Engineer: How does a small helical binder grip a surface where greasy side chains are mixed with polar groups, which need new partners once water is pushed aside? The target is succinate dehydrogenase from Paracoccaceae, possibly just one domain of it, and the binder is an 82-residue minibinder.

Target sequence: MRGAALASCALALAACSPQSVADSVARQTARTVVLPVVEQYMPGPAAQGVTTCIIDNATAQELSALSRDVGVRAGTTTVQNVVTIATRPDTIRCLQTSGLPLLPAV

Starting binder: SIREEIRETIREITINIRQIEELREEAKRNAAAEFRRLEEEGRDGEANRYQLAQYFPFVLIALNDEHADLLAERAALRELLA

Computed backbone of the complex, before any changes:
Amino acid sequence: MRGAALASCALALAACSPQSVADSVARQTARTVVLPVVEQYMPGPAAQGVTTCIIDNATAQELSALSRDVGVRAGTTTVQNVVTIATRPDTIRCLQTSGLPLLPAV
Amino acid sequence: SIREEIRETIREITINIRQIEELREEAKRNAAAEFRRLEEEGRDGEANRYQLAQYFPFVLIALNDEHADLLAERAALRELLA
Repeated sequence: MRGAALASCALALAACSPQSVADSVARQTARTVVLPVVEQYMPGPAAQGVTTCIIDNATAQELSALSRDVGVRAGTTTVQNVVTIATRPDTIRCLQTSGLPLLPAV
Repeated sequence: SIREEIRETIREITINIRQIEELREEAKRNAAAEFRRLEEEGRDGEANRYQLAQYFPFVLIALNDEHADLLAERAALRELLA
């Protein structure tokens, strides 16, 4: 009985474990890499929303890769990762359903 | 050797160029499919069609910029081997 309870607590701790914290840190860190890339192409409010959609639809591996680029100018790999995520059907739908502001006419 | 490292970098850039070209075509297909889906929604999809038409060109611009950068980088490295 007590051993089963300890095992359950251990599983709960694993769910909120260092991996969960690392994923949250990776998401926040990746945002600092992605936002400047998106801002090259669209104004700040739209760029914030697009960045959120990109982060929300990135795999854990992609978030980790983006996070390694912190403090470095966006290189080829960073741009490829951002665009790969941005072109996913789920990300495209996120852009459509997020209520993002209309981009100004060029 | 340094020359061999440059050749390896050229090979990696060439793979990345092909990946960008494929990603560009996939992006067009995904957007086209989503435009068709939104057309089926008629009036309910109108705002979303407009928003997609406004955002999708920026995706293509980013891909074209990266493609051009990769081509230039590869050309510069090839000149070093000349």

Analyst: It has to match both shape and chemistry. Every structure and effect here comes from a computed prediction of the interface, and none is measured. Each mutant is compared with the parent, the best design so far.

Engineer: What does E to K at position 34, in the binder's first helix, do to affinity?

Analyst: The starting binder has no reliable placement on the target, so E34 has no contacts to describe. The change lowers predicted affinity. The mutant is not placed reliably either, so contacts cannot explain the drop.

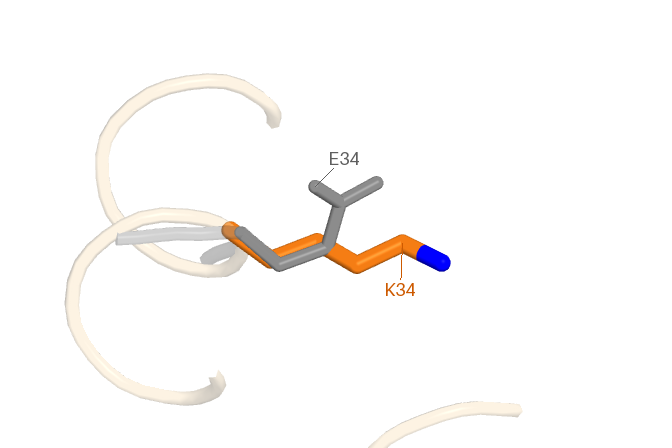
E to K at position 34, with the old side chain gray and the new one orange; target residues, blue in other close-ups, are too distant to appear. The close-ups each come from a single predicted structure, whose polar contacts are dashed; the description keeps to bonds found in a majority of the models.

Engineer: Characterise Y to A at position 50, in the second helix, again with no known contacts.

Analyst: Predicted binding improves, and this becomes the parent. The binder now takes a defined position, though A50 makes no lasting contact with the target. Perhaps the bulky tyrosine obstructs docking.

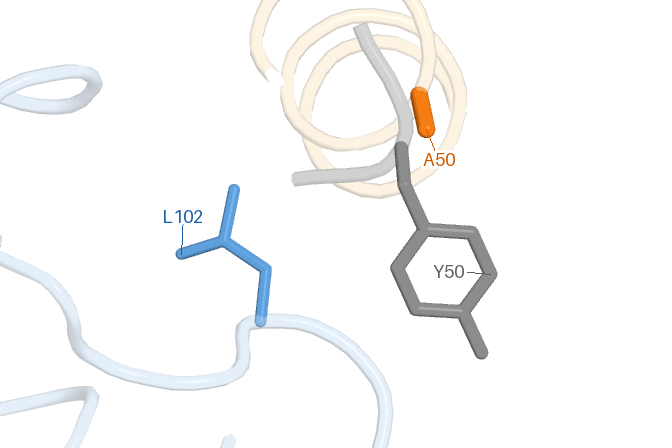
Y to A at position 50, with target L102.

Engineer: Binder N48, in the second helix, rests against target Q96. Does N to S at position 48 strengthen binding?

Analyst: No, modelled binding weakens, and the docking becomes uncertain. Serine may be too short to reach Q96.

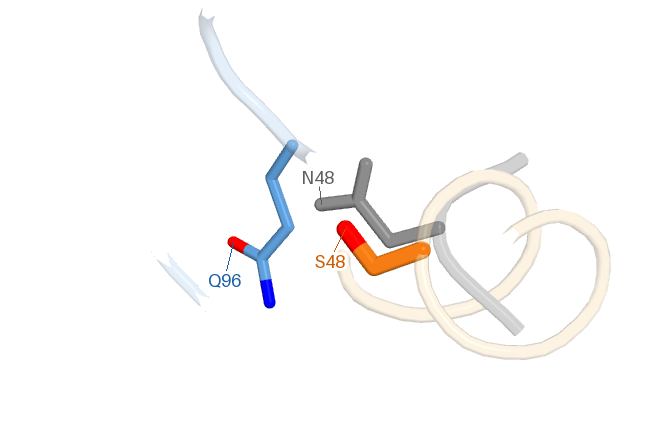
N to S at position 48, with target Q96.

Engineer: What is expected of A to S at position 62, where the second helix meets target Y41?

Analyst: Probably diminished binding, with no dependable placement. A hydroxyl is costly to bury without a partner, so this spot likely prefers a nonpolar side chain.

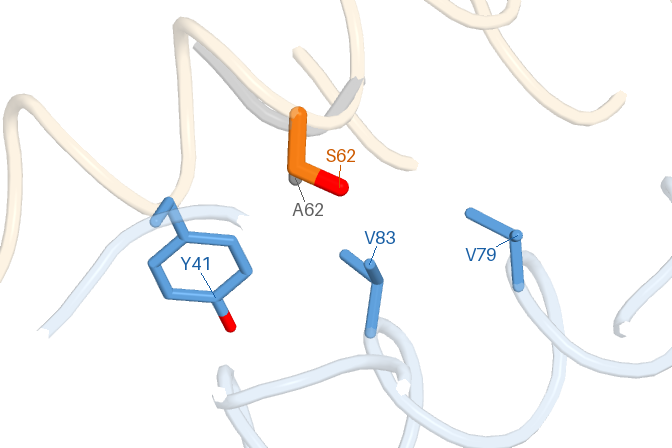
A to S at position 62, with target Y41, V79 and V83.

Engineer: Binder L23, in the first helix, lies against target Q80, V83 and T84. Would I regret ordering L to F at position 23?

Analyst: Probably, since predicted binding gets worse. The complex is no longer well defined. A rigid ring may fit poorly where leucine nestles against the target helix.

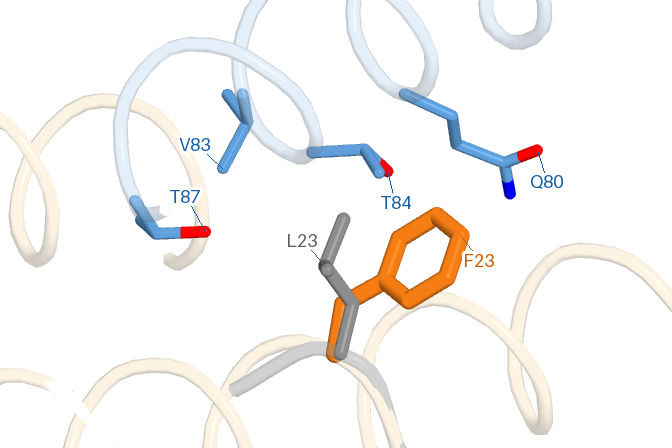
L to F at position 23, with target Q80, V83, T84 and T87.

Engineer: Take L to H at position 23 together with L to Y at position 63. Both leucines touch target V83, one from each binder helix. Better, worse or tie?

Analyst: Worse, by prediction, and without a trustworthy docking. Two polar rings may crowd the area around V83, but their effects cannot be separated.

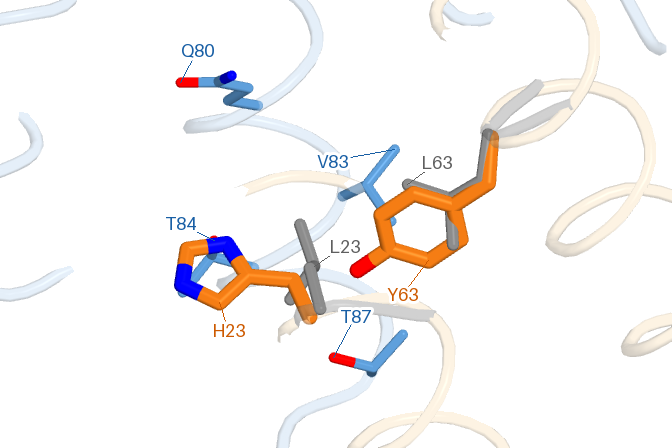
L to H at position 23 and L to Y at position 63, overlaid on the parent's pose, with target Q80, V83, T84 and T87.

Engineer: Binder Y55, in the second helix, hydrogen-bonds to the backbone of target A86 and touches target L95. What does Y to I at position 55 do to affinity?

Analyst: It lowers computed affinity and leaves the placement unsettled. Isoleucine stays hydrophobic but lacks tyrosine's reach and hydroxyl, which plausibly explains the loss.

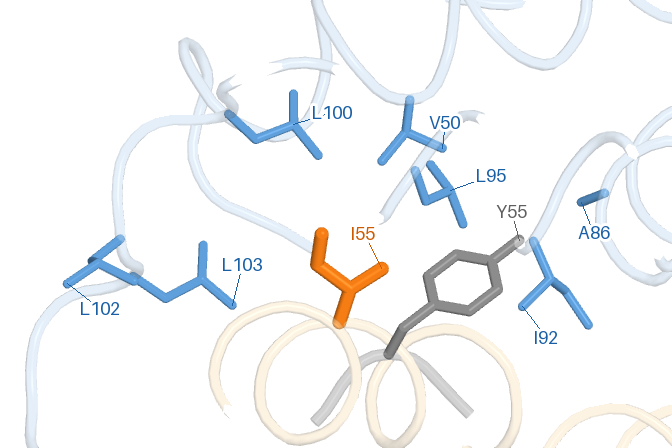
Y to I at position 55, with target residues including A86, I92 and L95.

Engineer: Further along that helix, D65 hydrogen-bonds to target Y41. Characterise D to W at position 65.

Analyst: Predicted binding is severely impaired, and no clear binding mode remains. Tryptophan cannot accept a hydrogen bond as the carboxylate does, and its bulk may also interfere.

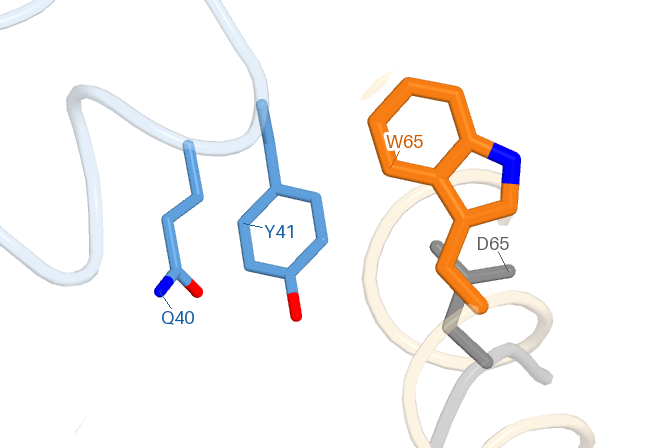
D to W at position 65, with target Q40 and Y41.

Engineer: In this parent, binder E34 forms a salt bridge with target R93, hydrogen-bonds to Q96 and touches I92. Does E to D at position 34 give stronger binding?

Analyst: No, binding is predicted to weaken, and the docking loses definition. Aspartate keeps the charge but is one carbon shorter, suggesting that reach matters here.

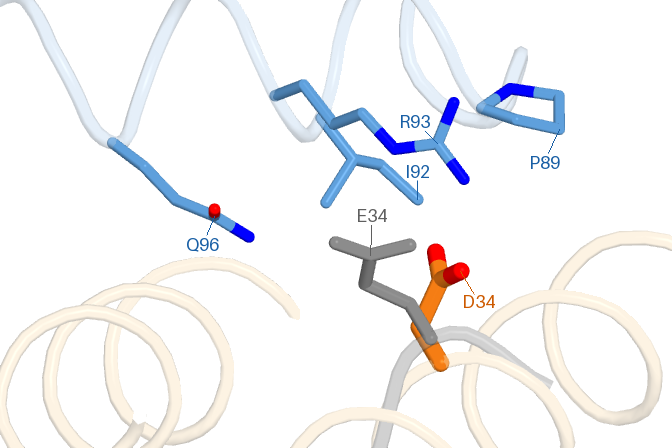
E to D at position 34, overlaid on the parent's pose, with target P89, I92, R93 and Q96.

Engineer: What should I expect from A to S at position 27, a first-helix residue touching target T87?

Analyst: Binding is predicted to stay about the same, so the parent stands. S27 still touches T87. Binder L38 gains contact with target Q96, while binder R37 stops packing against target R93. Either small side chain seems to fit.

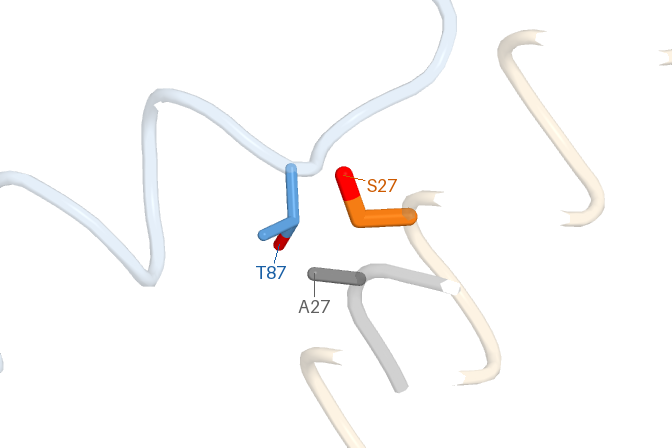
A to S at position 27, with target T87.

Engineer: Would I regret combining L to Y at position 23 with Q to D at position 51? L23 sits against target Q80, V83 and T84. Q51, in the second helix, touches target L102 and hydrogen-bonds to the target backbone at L95, Q96 and L100.

Analyst: Probably, as modelled binding gets far worse, with no reliable placement. Aspartate cannot donate hydrogen bonds to backbone carbonyls, and every mutant with a ring at position 23 fares poorly. Either change or both could be responsible.

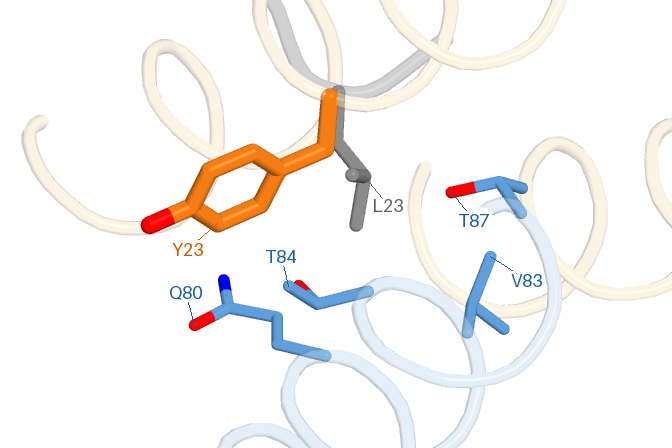
L to Y at position 23, overlaid on the parent's pose, with target Q80, V83, T84 and T87.

Engineer: Binder I61, in the second helix, leans on target Y41. Tag I to N at position 61 as better, worse or tie.

Analyst: Better by a wide predicted margin, and it becomes the parent. N61 still touches Y41. Binder Y55 gains packing against target A86, and binder D65 against Y41, while binder R37 loses its packing with target R93. A polar residue may let the helix seat better, though the contacts hardly explain so large a gain.

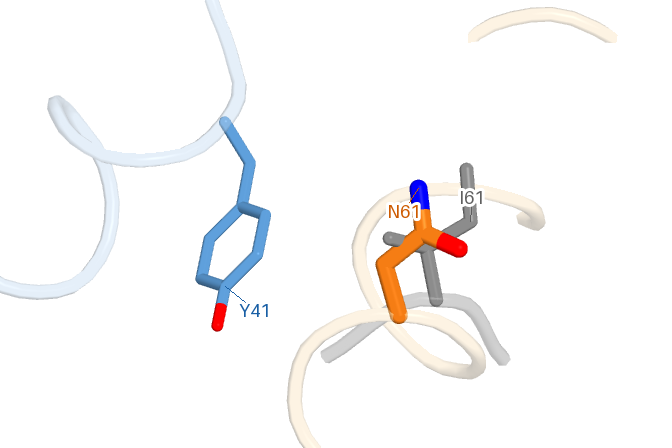
I to N at position 61, with target Y41.

Engineer: Binder Y55 now lies among target V50, A86, I92 and L95, keeping its backbone hydrogen bond. What does Y to G at position 55 do?

Analyst: It sharply lowers predicted affinity, and the binder has no settled position. Glycine presumably empties that pocket and may also loosen the helix.

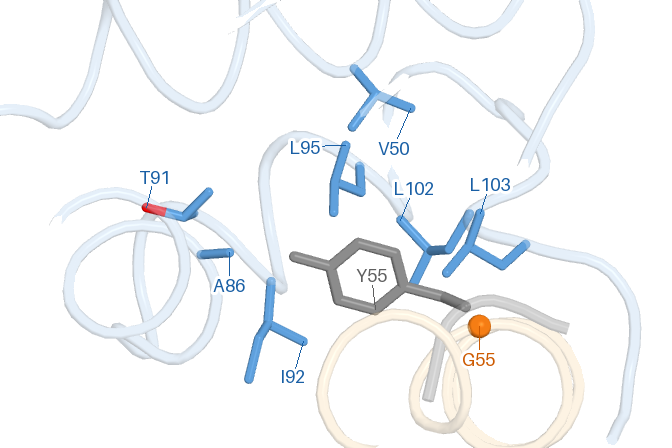
Y to G at position 55, with target residues including V50, A86, I92 and L95.

Engineer: Characterise A to R at position 47, where the second helix only grazes target L102.

Analyst: Computed binding is essentially unchanged, and the parent stays. Arginine brushes the target loop from G99 to L102, while a backbone hydrogen bond between binder N16 and target Q80 disappears. Such glancing contacts probably contribute little.

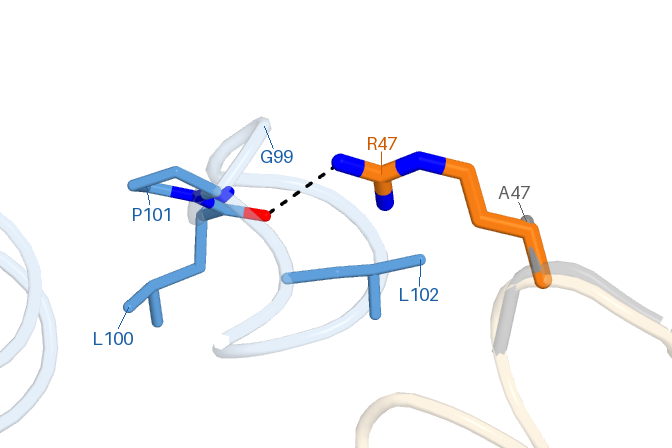
A to R at position 47, with target G99, L100, P101 and L102.

Engineer: Binder L52, in the same helix, just reaches target I92. Does L to I at position 52 strengthen binding?

Analyst: No, predicted binding weakens. I52 packs against target I92 and Q96, and binder Q51 shifts its packing from target L95 to L100. The contacts offer no clear explanation, though isoleucine's branch near the backbone may suit the helix less well.

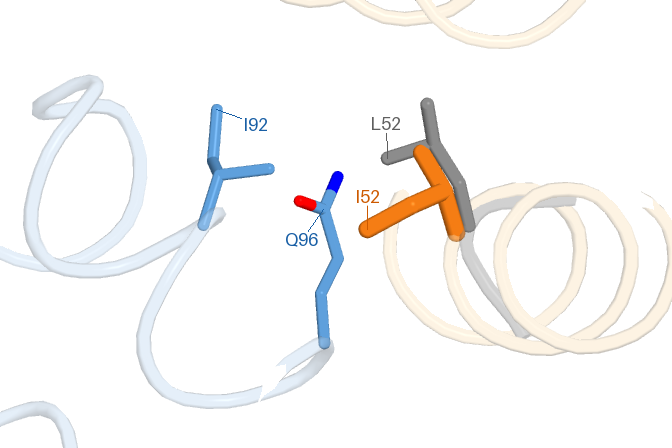
L to I at position 52, with target I92 and Q96.

Engineer: What is expected of A to L at position 62, where alanine touches only target Y41?

Analyst: Probably much improved binding, and this is the new parent. L62 reaches target V37, Y41, V79 and V83. Binder Q19 and N30 gain hydrogen bonds to target Q80 and T87 respectively, and binder I20 moves from target Q80 to T76. Binder N16 loses its bond to Q80, and binder L23 leaves target T84. Leucine likely fills a hydrophobic hollow, which also fits serine's poor showing.

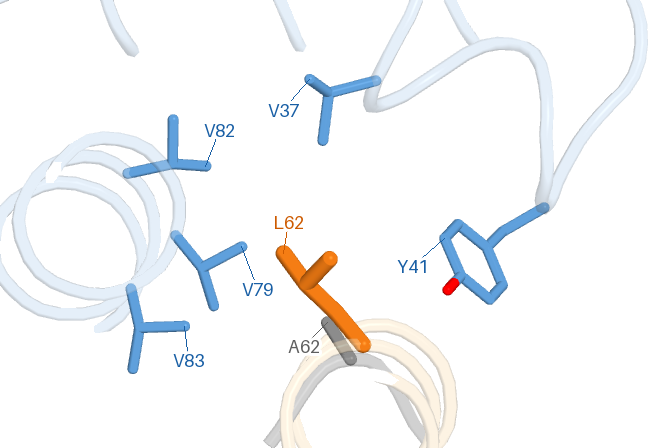
A to L at position 62, with target V37, Y41, V79, V82 and V83.

Engineer: Consider N to K at position 30 with Q to N at position 54. N30, in the first helix, touches and hydrogen-bonds to target T87. Q54, in the second, touches target L102 and L103 and bonds to the L103 backbone. Better, worse or tie?

Analyst: Better in the prediction, and both changes are kept. K30 touches T87 without the hydrogen bond. N54 keeps the backbone bond and lies along target L103, P104 and A105. Binder E34 gains a salt bridge to target R93, binder N48 gains contact with target Q96, and binder Q51 trades a backbone bond at target L95 for one at P101. Binder R43 loses a hydrogen bond to Q96 but escapes the like charge of R93. A better fit along the loop and less repulsion may help, but neither change can be credited alone.

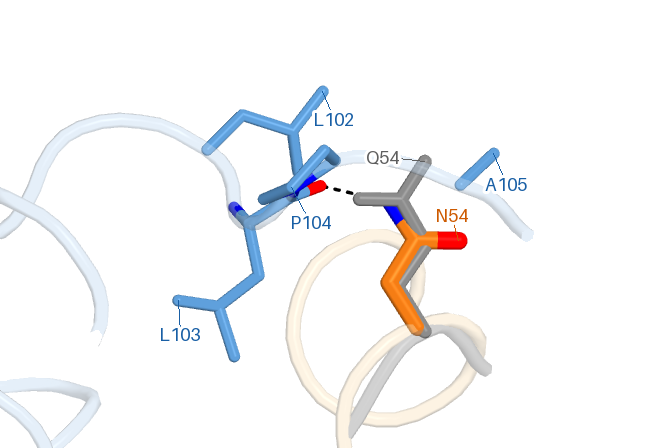
Q to N at position 54, with target L102, L103, P104 and A105.

Engineer: Which design ranks best overall?

Analyst: That mutant, which is predicted to bind far better than the start. It carries N to K at position 30, Y to A at position 50, Q to N at position 54, I to N at position 61 and A to L at position 62.

Final binder: SIREEIRETIREITINIRQIEELREEAKRKAAAEFRRLEEEGRDGEANRAQLANYFPFVLNLLNDEHADLLAERAALRELLA

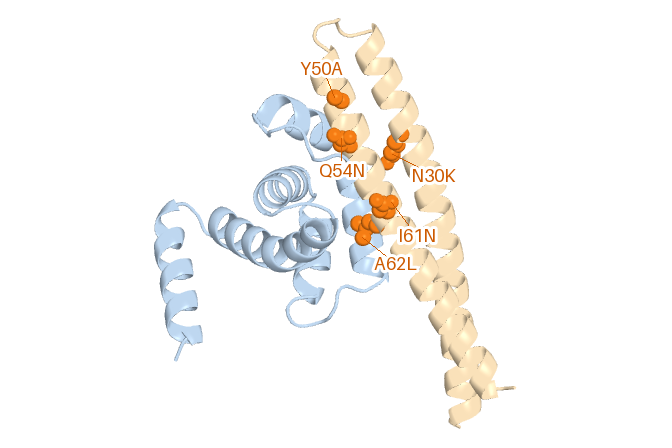
The whole final complex, with the target pale blue, the binder pale orange and side chains that differ from the start as orange spheres.

Engineer: So what does this target want from a binder?

Analyst: The predictions favor a fitted hydrophobic center: leucine at binder position 62 among target V37, Y41, V79 and V83, leucine at 23 against V83, and leucine at 52 against I92. Tyrosine at 55 both packs and bonds to the target backbone. Binder F56, F58 and V59 add modelled packing, though no mutant tests them.

Around that center, they favor polar groups of suitable length: binder E34 for target R93, N48 for Q96, N61 and D65 beside Y41, and amides at 51 and 54 for the target's loop backbone. Position 50 does better small, while 27 and 47 tolerate the changes tried. They disfavor rings at 23, serine at 48 or 62, isoleucine at 52, tryptophan at 65, a shortened or reversed charge at 34, and loss of the tyrosine at 55.